# A nanobody against a thioredoxin-like fold, one side chain at a time

A tyrosine, paired with a methionine between two cysteines, stands near the start of a helix in a thioredoxin-like fold domain-containing protein from Alphaproteobacteria. That helix and the loops around it were the site for a 117-residue nanobody, which a script altered one swap at a time. All the structures and binding effects described here were predicted by computer, and none was measured in an experiment.

Target sequence: MNELKLIAIITVMTVGGMSKAFADQMVFVHSPGCMYCQMWREEILPIYHKTAEGKRLPLREVNLDKGMPDDLKDLAYPSFTPTFIIVDSENHEVGRILGYNPEFFWGFVQKFIRKIDPKFES

Starting nanobody: QLQLVESGGGLVQAGGSLRLSCTASGSTDVMGWFRQGPGKEREFVAYIRVSDGSTYYADSVKGRFTISRDNAKNTLYLQMNSLKSEDTAVYYCAAVRLLPGGYYQVWGKGTRVTVSS

Here is the predicted structure of the unmutated complex.
Amino acid sequence: MNELKLIAIITVMTVGGMSKAFADQMVFVHSPGCMYCQMWREEILPIYHKTAEGKRLPLREVNLDKGMPDDLKDLAYPSFTPTFIIVDSENHEVGRILGYNPEFFWGFVQKFIRKIDPKFES
Amino acid sequence: QLQLVESGGGLVQAGGSLRLSCTASGSTDVMGWFRQGPGKEREFVAYIRVSDGSTYYADSVKGRFTISRDNAKNTLYLQMNSLKSEDTAVYYCAAVRLLPGGYYQVWGKGTRVTVSS
Repeated sequence: MNELKLIAIITVMTVGGMSKAFADQMVFVHSPGCMYCQMWREEILPIYHKTAEGKRLPLREVNLDKGMPDDLKDLAYPSFTPTFIIVDSENHEVGRILGYNPEFFWGFVQKFIRKIDPKFES
Repeated sequence: QLQLVESGGGLVQAGGSLRLSCTASGSTDVMGWFRQGPGKEREFVAYIRVSDGSTYYADSVKGRFTISRDNAKNTLYLQMNSLKSEDTAVYYCAAVRLLPGGYYQVWGKGTRVTVSS
């Protein structure tokens, strides 16, 4: 067994436990005058954290008027609010939902969760 | 293309009432009111979803303001009762229209409400 291979394996395992700087997240990109952002706040936000989807993807709010945070600057810049960006624990984009349609919102969220968690059930 | 025309603003004494109107030049999917007071950011007041008539209000206006819509006239109303000096603002009508491939939001020019004590 090669000592360098063990170091590489340990490095791979520590990447899995490395800092946990980010969980998988739902990034809600919004602005103050956005009507559909407000509709989401009134209709979904009160129950979001109680859903299986919301527990799986903790919410992170980003005010686009203040710009994207440094740790999200590599994502394609949102040209539209609301935009919901699902990111994995390494801040890689899994998918994004442009706008808010209550008929389809949860279906899109579930589809993107299953890309990182194929056995997800809501 | 979608145009919003507001009316009904004015000077009113505290405790009084005022009714705002907003007429849309075409179909809308959601209509609502925002307001901007002196030195403040624009804030949400109320909206109505056209498809089912459901309404939502900011906590600061619940029980005092009523949003409604006349579907035949594409006209949105805001009945404002028990007005307070903190309700002094420019009130903006906003509307959203769904389109294939997206949607867009438009604003009215605003109508001024001044509540005197």

Residues are numbered sequentially along each chain, without an antibody numbering scheme.

In the starting model, the target's Tyr36 was surrounded by binder Val30, Val96, Leu98 and Tyr103. Two target methionines, Met35 and Met39, extended the hydrophobic surface, and farther along the helix came an acidic pair, Glu42 and Glu43. Binder Tyr56 lay against both glutamates, while binder Arg49 formed a salt bridge with Glu43. Each step was made on the current lead, the best design up to that point, and compared with it.

## The helix face, from Tyr36 to Glu43

Step 1, p.Leu98Asn in the binder's CDR3 loop, came out ahead in the prediction. Leucine had rested against target Tyr36, and asparagine formed a hydrogen bond with it instead. A tyrosine offers a polar hydroxyl as well as a ring, and this position seemed better placed for a polar partner. The Asn98 design became the current lead.

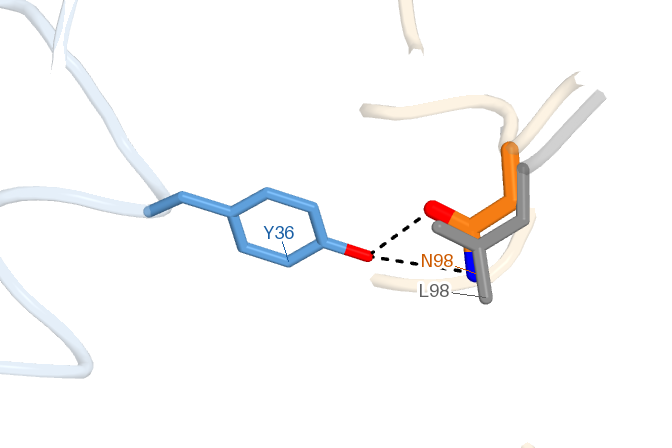
The p.Leu98Asn swap beside target Tyr36, with the old side chain in gray, the new one in orange and the target in blue. Throughout, dashed lines are the polar contacts of just the one model drawn; the discussion ignores those that don't recur across predictions.

Step 2 added p.Tyr47Ala, on the strand leading into CDR2, and predicted affinity rose again. The tyrosine had lain against target Met35, Met39 and Glu42 and hydrogen-bonded to Glu43, whereas alanine only grazed Met35. Its neighbors gained contacts, however: binder Phe34 reached target Gln38, and binder Tyr56 reached Met39.

Removing the bulky ring may have let the helix settle more comfortably against the nanobody, even though binder Asp59 ended up near the similarly charged target Glu42. The current lead now carried both Ala47 and Asn98.

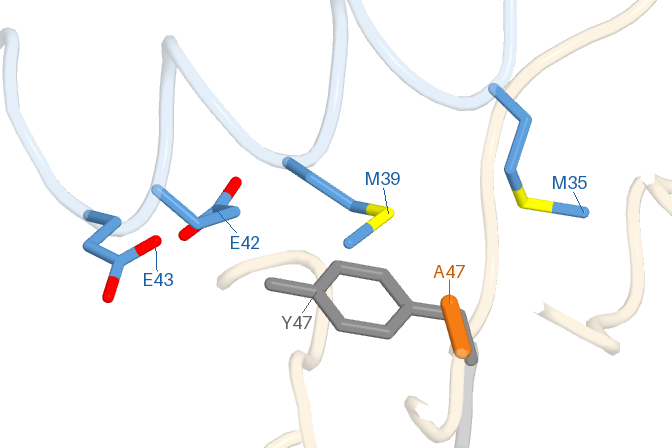
The p.Tyr47Ala swap with target Met35, Met39, Glu42 and Glu43.

Step 3, p.Tyr103Thr in CDR3, was strongly disfavored by the calculation. In the current lead, Tyr103 spanned target Tyr36 and Phe80 and made a hydrogen bond to the backbone of Thr81, tying the helix to a neighboring loop. Threonine kept only a glancing contact with Tyr36. It has a hydroxyl too, but was presumably much too short to bridge that gap.

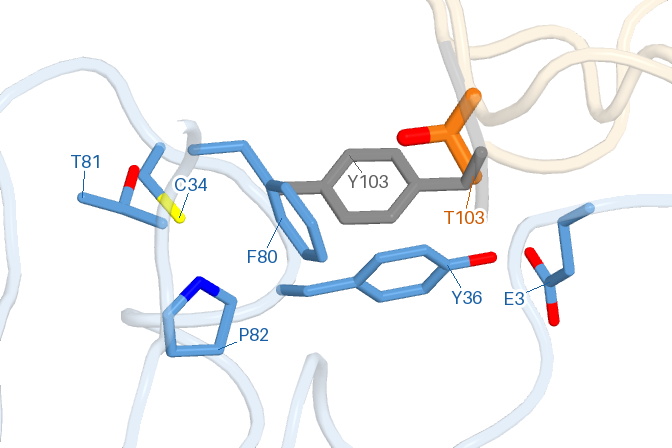
The p.Tyr103Thr swap among target residues including Tyr36, Phe80 and Thr81.

With p.Arg49His in CDR2, step 4 came out far behind in the prediction. Arginine had supplied the salt bridge to target Glu43. Histidine is shorter and mostly uncharged at neutral pH, so loss of that pairing was a likely cause. The variant could not be placed reliably on the target, which left its own contacts unknown.

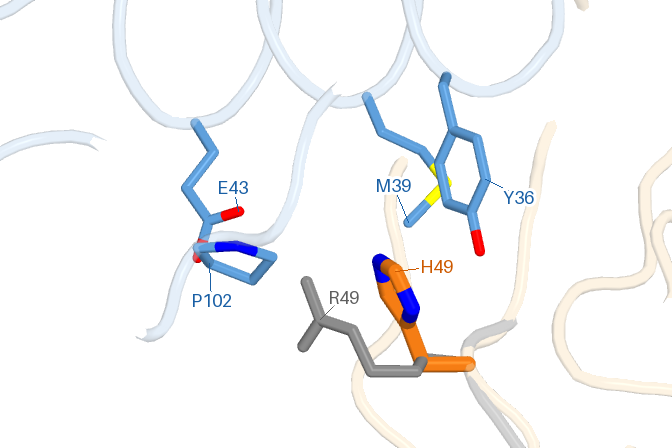
The p.Arg49His variant laid onto the current lead's pose, with target Tyr36, Met39, Glu43 and Pro102.

## The loops around Tyr36

Step 5 introduced p.Asp29Gly in CDR1, and predicted affinity fell sharply. Aspartate had only brushed target Tyr36, and glycine made no consistent contact. The larger changes were in CDR3: Asn98 lost its hydrogen bond to Tyr36, and Tyr103 lost its hold on both Phe80 and the Thr81 backbone. New packing of binder Ala47 and Gln105 against target Met35 did not compensate. This suggested that Asp29 helped to position the binding loops.

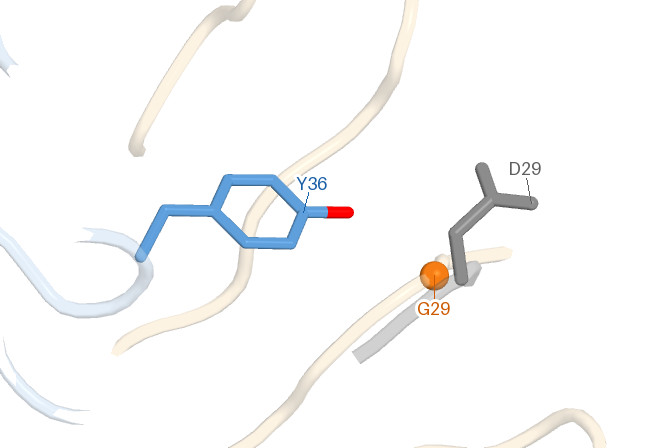
The p.Asp29Gly swap near target Tyr36.

Step 6, p.Asn98Leu, was predicted to be deleterious. Restoring the original leucine traded the hydrogen bond to target Tyr36 for nonpolar packing. The preference seen in step 1 therefore held with alanine at binder position 47 as well, and Asn98 stayed.

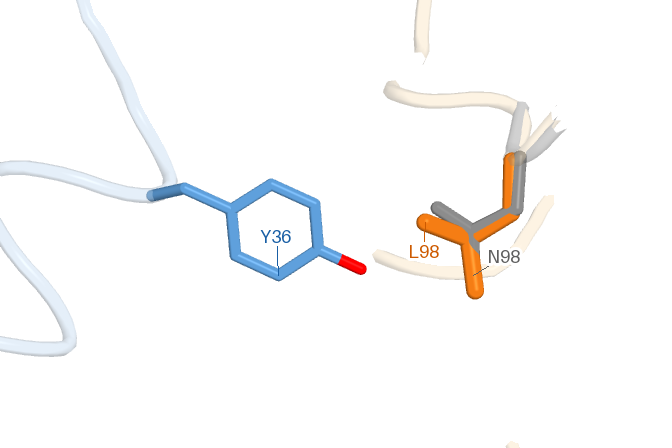
The p.Asn98Leu swap next to target Tyr36.

The calculation disfavored p.Tyr103Asn in step 7. Asparagine still leaned on target Tyr36, and binder Asn98 gained some packing there, but the links to Phe80 and the Thr81 backbone were gone. Contact with the helix alone appeared to cover only part of the tyrosine's role.

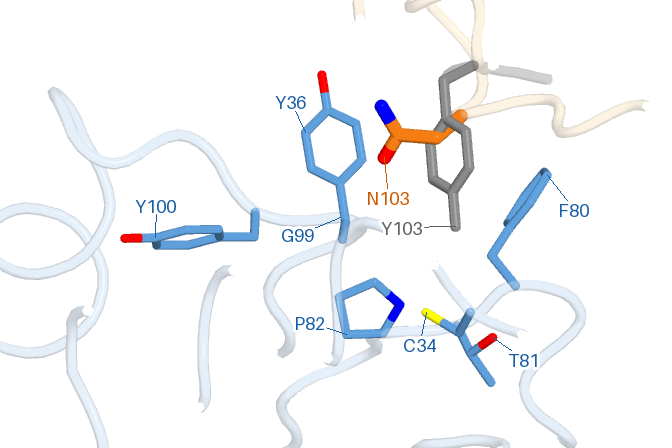
The p.Tyr103Asn swap with target Tyr36, Phe80, Thr81 and nearby residues.

In step 8, p.Asp29Ile was predicted to be strongly deleterious. Isoleucine skimmed target Tyr36 much as aspartate had, and binder Ala47 gained packing against Met35. Yet the hydrogen bonds from binder Asn98 to Tyr36 and from binder Tyr103 to Thr81 disappeared again. Since flexible glycine and bulky isoleucine cost the same bonds, something particular to aspartate, perhaps its charge or its hydrogen bonding within the nanobody, probably supported the loops.

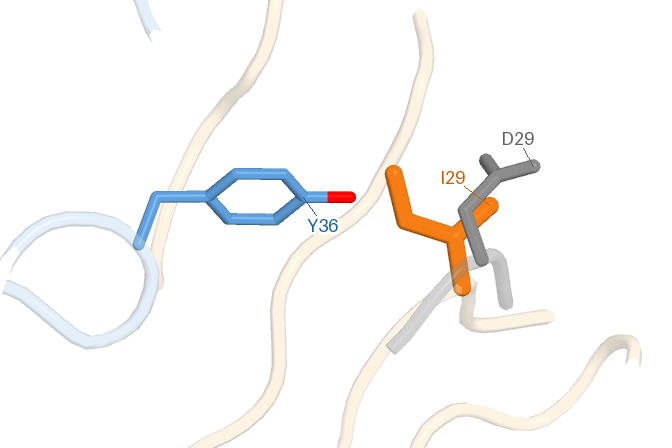
The p.Asp29Ile swap alongside target Tyr36.

## The methionine patch and its borders

Step 9, p.Val30Ile in CDR1, was predicted to be about neutral. Like valine, isoleucine nestled against target Met35, Tyr36 and Met39, so this hydrophobic spot apparently had room for one more carbon. Elsewhere, binder Phe34 lost contact with Gln38, and a salt bridge that the current lead made from Lys62 to target Glu42 was lost. The unfavorable approach of binder Asp59 to Glu42 went too, which may have evened things out. The current lead kept Val30.

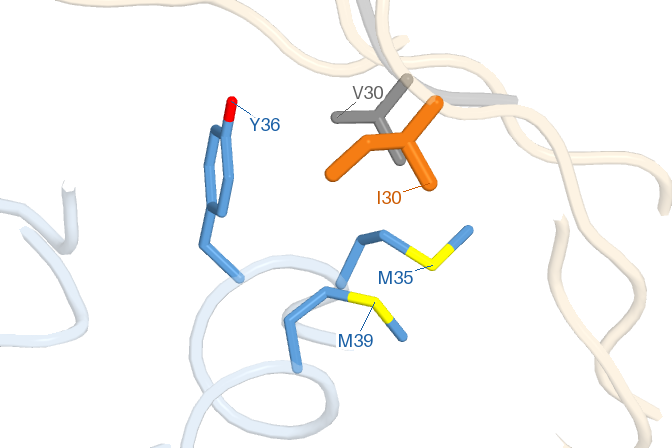
The p.Val30Ile swap with target Met35, Tyr36 and Met39.

Predicted affinity fell steeply in step 10, with p.Arg49Leu. Leucine cannot form arginine's salt bridge with target Glu43, and no dependable bound arrangement emerged. Together with the histidine result, this pointed to a need for a long, positively charged side chain opposite the glutamate.

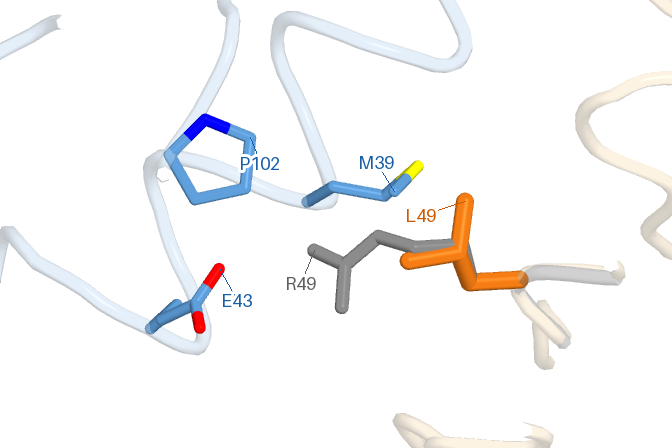
The p.Arg49Leu variant overlaid on the current lead's pose, with target Met39, Glu43 and Pro102.

Step 11, p.Ala95Thr at the base of CDR3, came out behind in the prediction. Alanine had been in marginal contact with target Met35, and threonine had no lasting contact with the target, although binder Tyr103 gained packing against Thr81. These small changes did not readily explain the result.

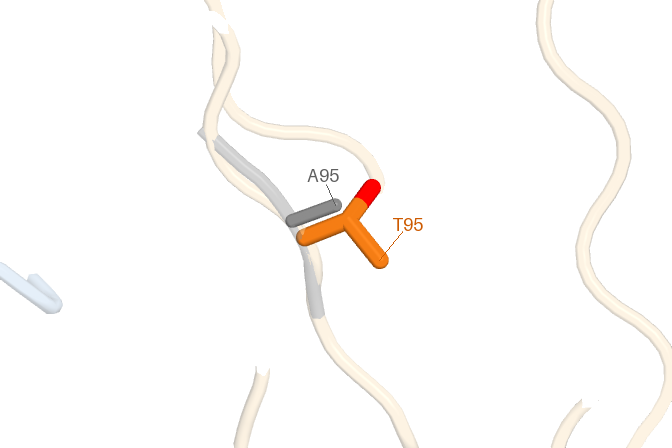
The p.Ala95Thr swap, with no target residue near enough to be drawn.

Step 12 brought p.Tyr103Ile, which the calculation disfavored. Isoleucine stayed against target Tyr36 but did not reach Phe80, and its side chain had no way to hydrogen-bond to Thr81. As the polar asparagine had fared similarly, the shortfall seemed to lie more in reach and shape than in polarity.

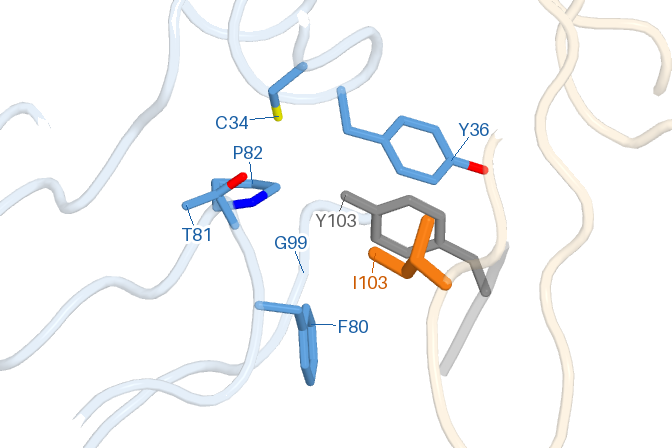
The p.Tyr103Ile swap amid target residues including Tyr36, Phe80 and Thr81.

In step 13, p.Tyr56Asn on the strand following CDR2 came out far behind in the prediction. The tyrosine had covered target Met39, Glu42 and Glu43 while hydrogen-bonding to Glu43. A broad ring with a polar tip suits this boundary between hydrophobic and acidic surface, and asparagine was probably too small to serve both. The variant's position on the target was too uncertain for new contacts to be assigned.

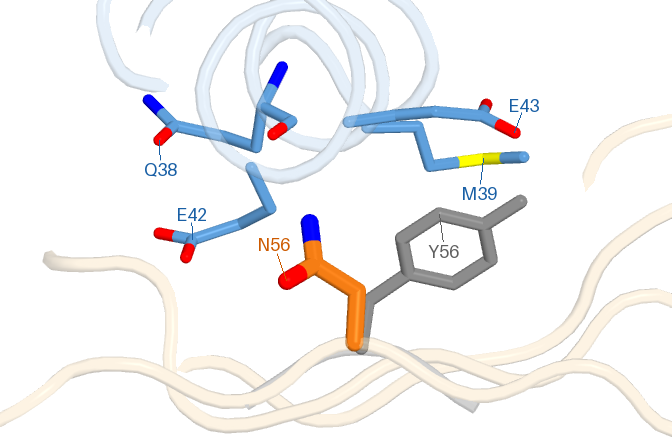
The p.Tyr56Asn variant superimposed on the current lead's pose, with target Gln38, Met39, Glu42 and Glu43.

The calculation strongly disfavored step 14, p.Val30Trp. Tryptophan kept valine's contacts with target Tyr36 and Met39 but gave up Met35. Binder Phe44 and Ala47 now met Met39, while Phe34 parted from Gln38, and Asp59 and Lys62 from Glu42. Those same separations had accompanied the neutral isoleucine swap, so the likelier culprits were the lost Met35 contact and the sheer bulk of the indole ring.

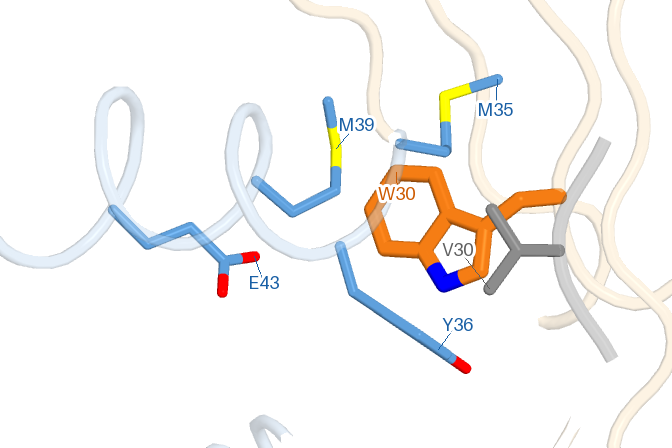
The p.Val30Trp swap with target Met35, Tyr36, Met39 and Glu43.

Step 15, p.Gly32Tyr on the strand just after CDR1, was predicted to be highly deleterious. Glycine had sat at the very edge of contact with target Met35, and the tyrosine variant gave no trustworthy model of the complex. One plausible reading was that the absence of a side chain left room for the methionine, and that a large ring filled it.

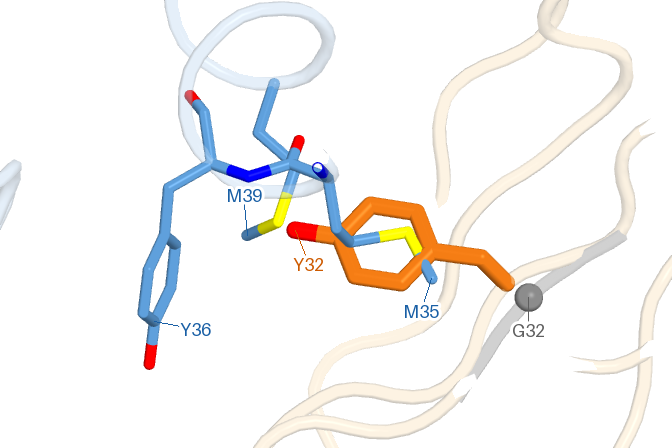
The p.Gly32Tyr variant laid over the current lead's pose, with target Met35, Tyr36 and Met39.

## Between Tyr36 and Phe80

Step 16 made the swap p.Tyr103Leu, and predicted affinity fell a long way. Leucine retained packing against target Tyr36 and lost the contacts with Phe80 and Thr81, again suggesting that hydrophobicity alone was insufficient. The contacts did not reveal why it fared worse than isoleucine.

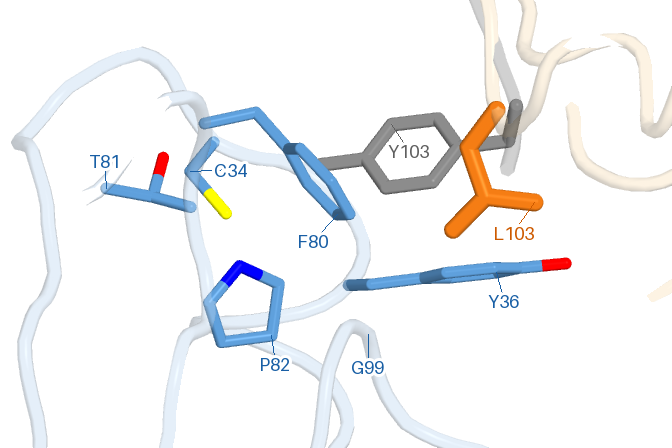
The p.Tyr103Leu swap with target Tyr36, Phe80, Thr81 and their surroundings.

In step 17, p.Tyr103His came out roughly level with the current lead in the prediction. Histidine also gave up target Phe80 and Thr81, but it lay against Tyr36 and Gly99 and found a different backbone hydrogen bond, to target Tyr100. Binder Asn98 added packing against Tyr36 as well.

Of the replacements tried at this position, only histidine shared tyrosine's combination of a flat ring and a hydrogen bond to the target backbone, which may be why it was tolerated. With no clear gain, Tyr103 was retained.

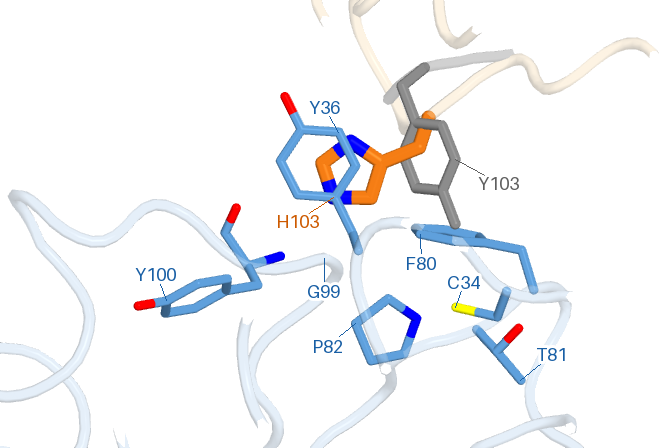
The p.Tyr103His swap among target residues including Tyr36, Phe80, Thr81, Gly99 and Tyr100.

## The strand facing Met35 and Met39

Step 18, p.Ala47Ser, was heavily disfavored by the calculation. Alanine had made faint contact with target Met35, and serine lightly touched both Met35 and Met39. Binder Phe34 lost Gln38, and target Glu42 lost both its salt bridge with Lys62 and its closeness to Asp59.

The same losses had been tolerated in step 9, so the contacts did not account for the size of the drop. Placing a hydroxyl beside two methionines may have cost it its water without supplying a good partner in return.

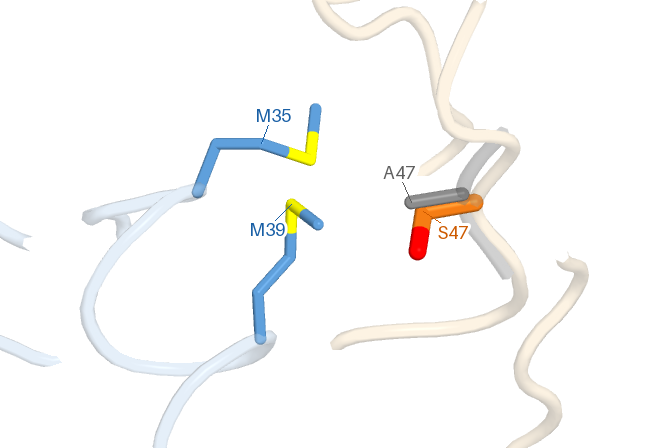
The p.Ala47Ser swap with target Met35 and Met39.

## The interface as a whole

The best design was the one reached in step 2, p.Tyr47Ala/p.Leu98Asn. It came out far ahead of the starting nanobody in the prediction, although confidence in its modelled interface was only moderate.

Final nanobody: QLQLVESGGGLVQAGGSLRLSCTASGSTDVMGWFRQGPGKEREFVAAIRVSDGSTYYADSVKGRFTISRDNAKNTLYLQMNSLKSEDTAVYYCAAVRNLPGGYYQVWGKGTRVTVSS

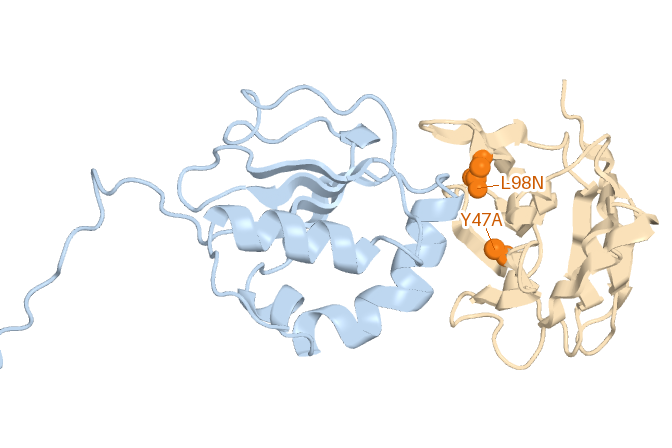
The whole final complex, with the target in pale blue, the binder in pale orange and the side chains of binder Ala47 and Asn98 as orange spheres.

Around target Tyr36, the predictions favored a mixture of packing and hydrogen bonds. Binder position 98 did better with asparagine than with leucine. Position 103 called for an aromatic ring able to hydrogen-bond to the target backbone, either tyrosine or histidine, over small polar or aliphatic side chains. Asp29 was worth keeping despite its minimal contact, probably because it supported this arrangement.

Against target Met35 and Met39, the predictions favored compact, nonpolar binder residues: valine or isoleucine at 30, glycine at 32, and alanine at 47 and 95. The things to avoid were large rings at 30, 32 and 47, and small hydroxyl-bearing side chains at 47 and 95. Binder Phe34, Phe44, Val96, Gln105 and Trp107 also lined the interface, but were never varied.

At the acidic end of the site, the predictions favored a long, positive side chain at binder position 49 to pair with target Glu43, and a tyrosine at 56 to span Met39 and both glutamates. Every replacement tried for Arg49 or Tyr56 left the modelled complex in doubt, making these two the anchors to preserve while exploring the rest.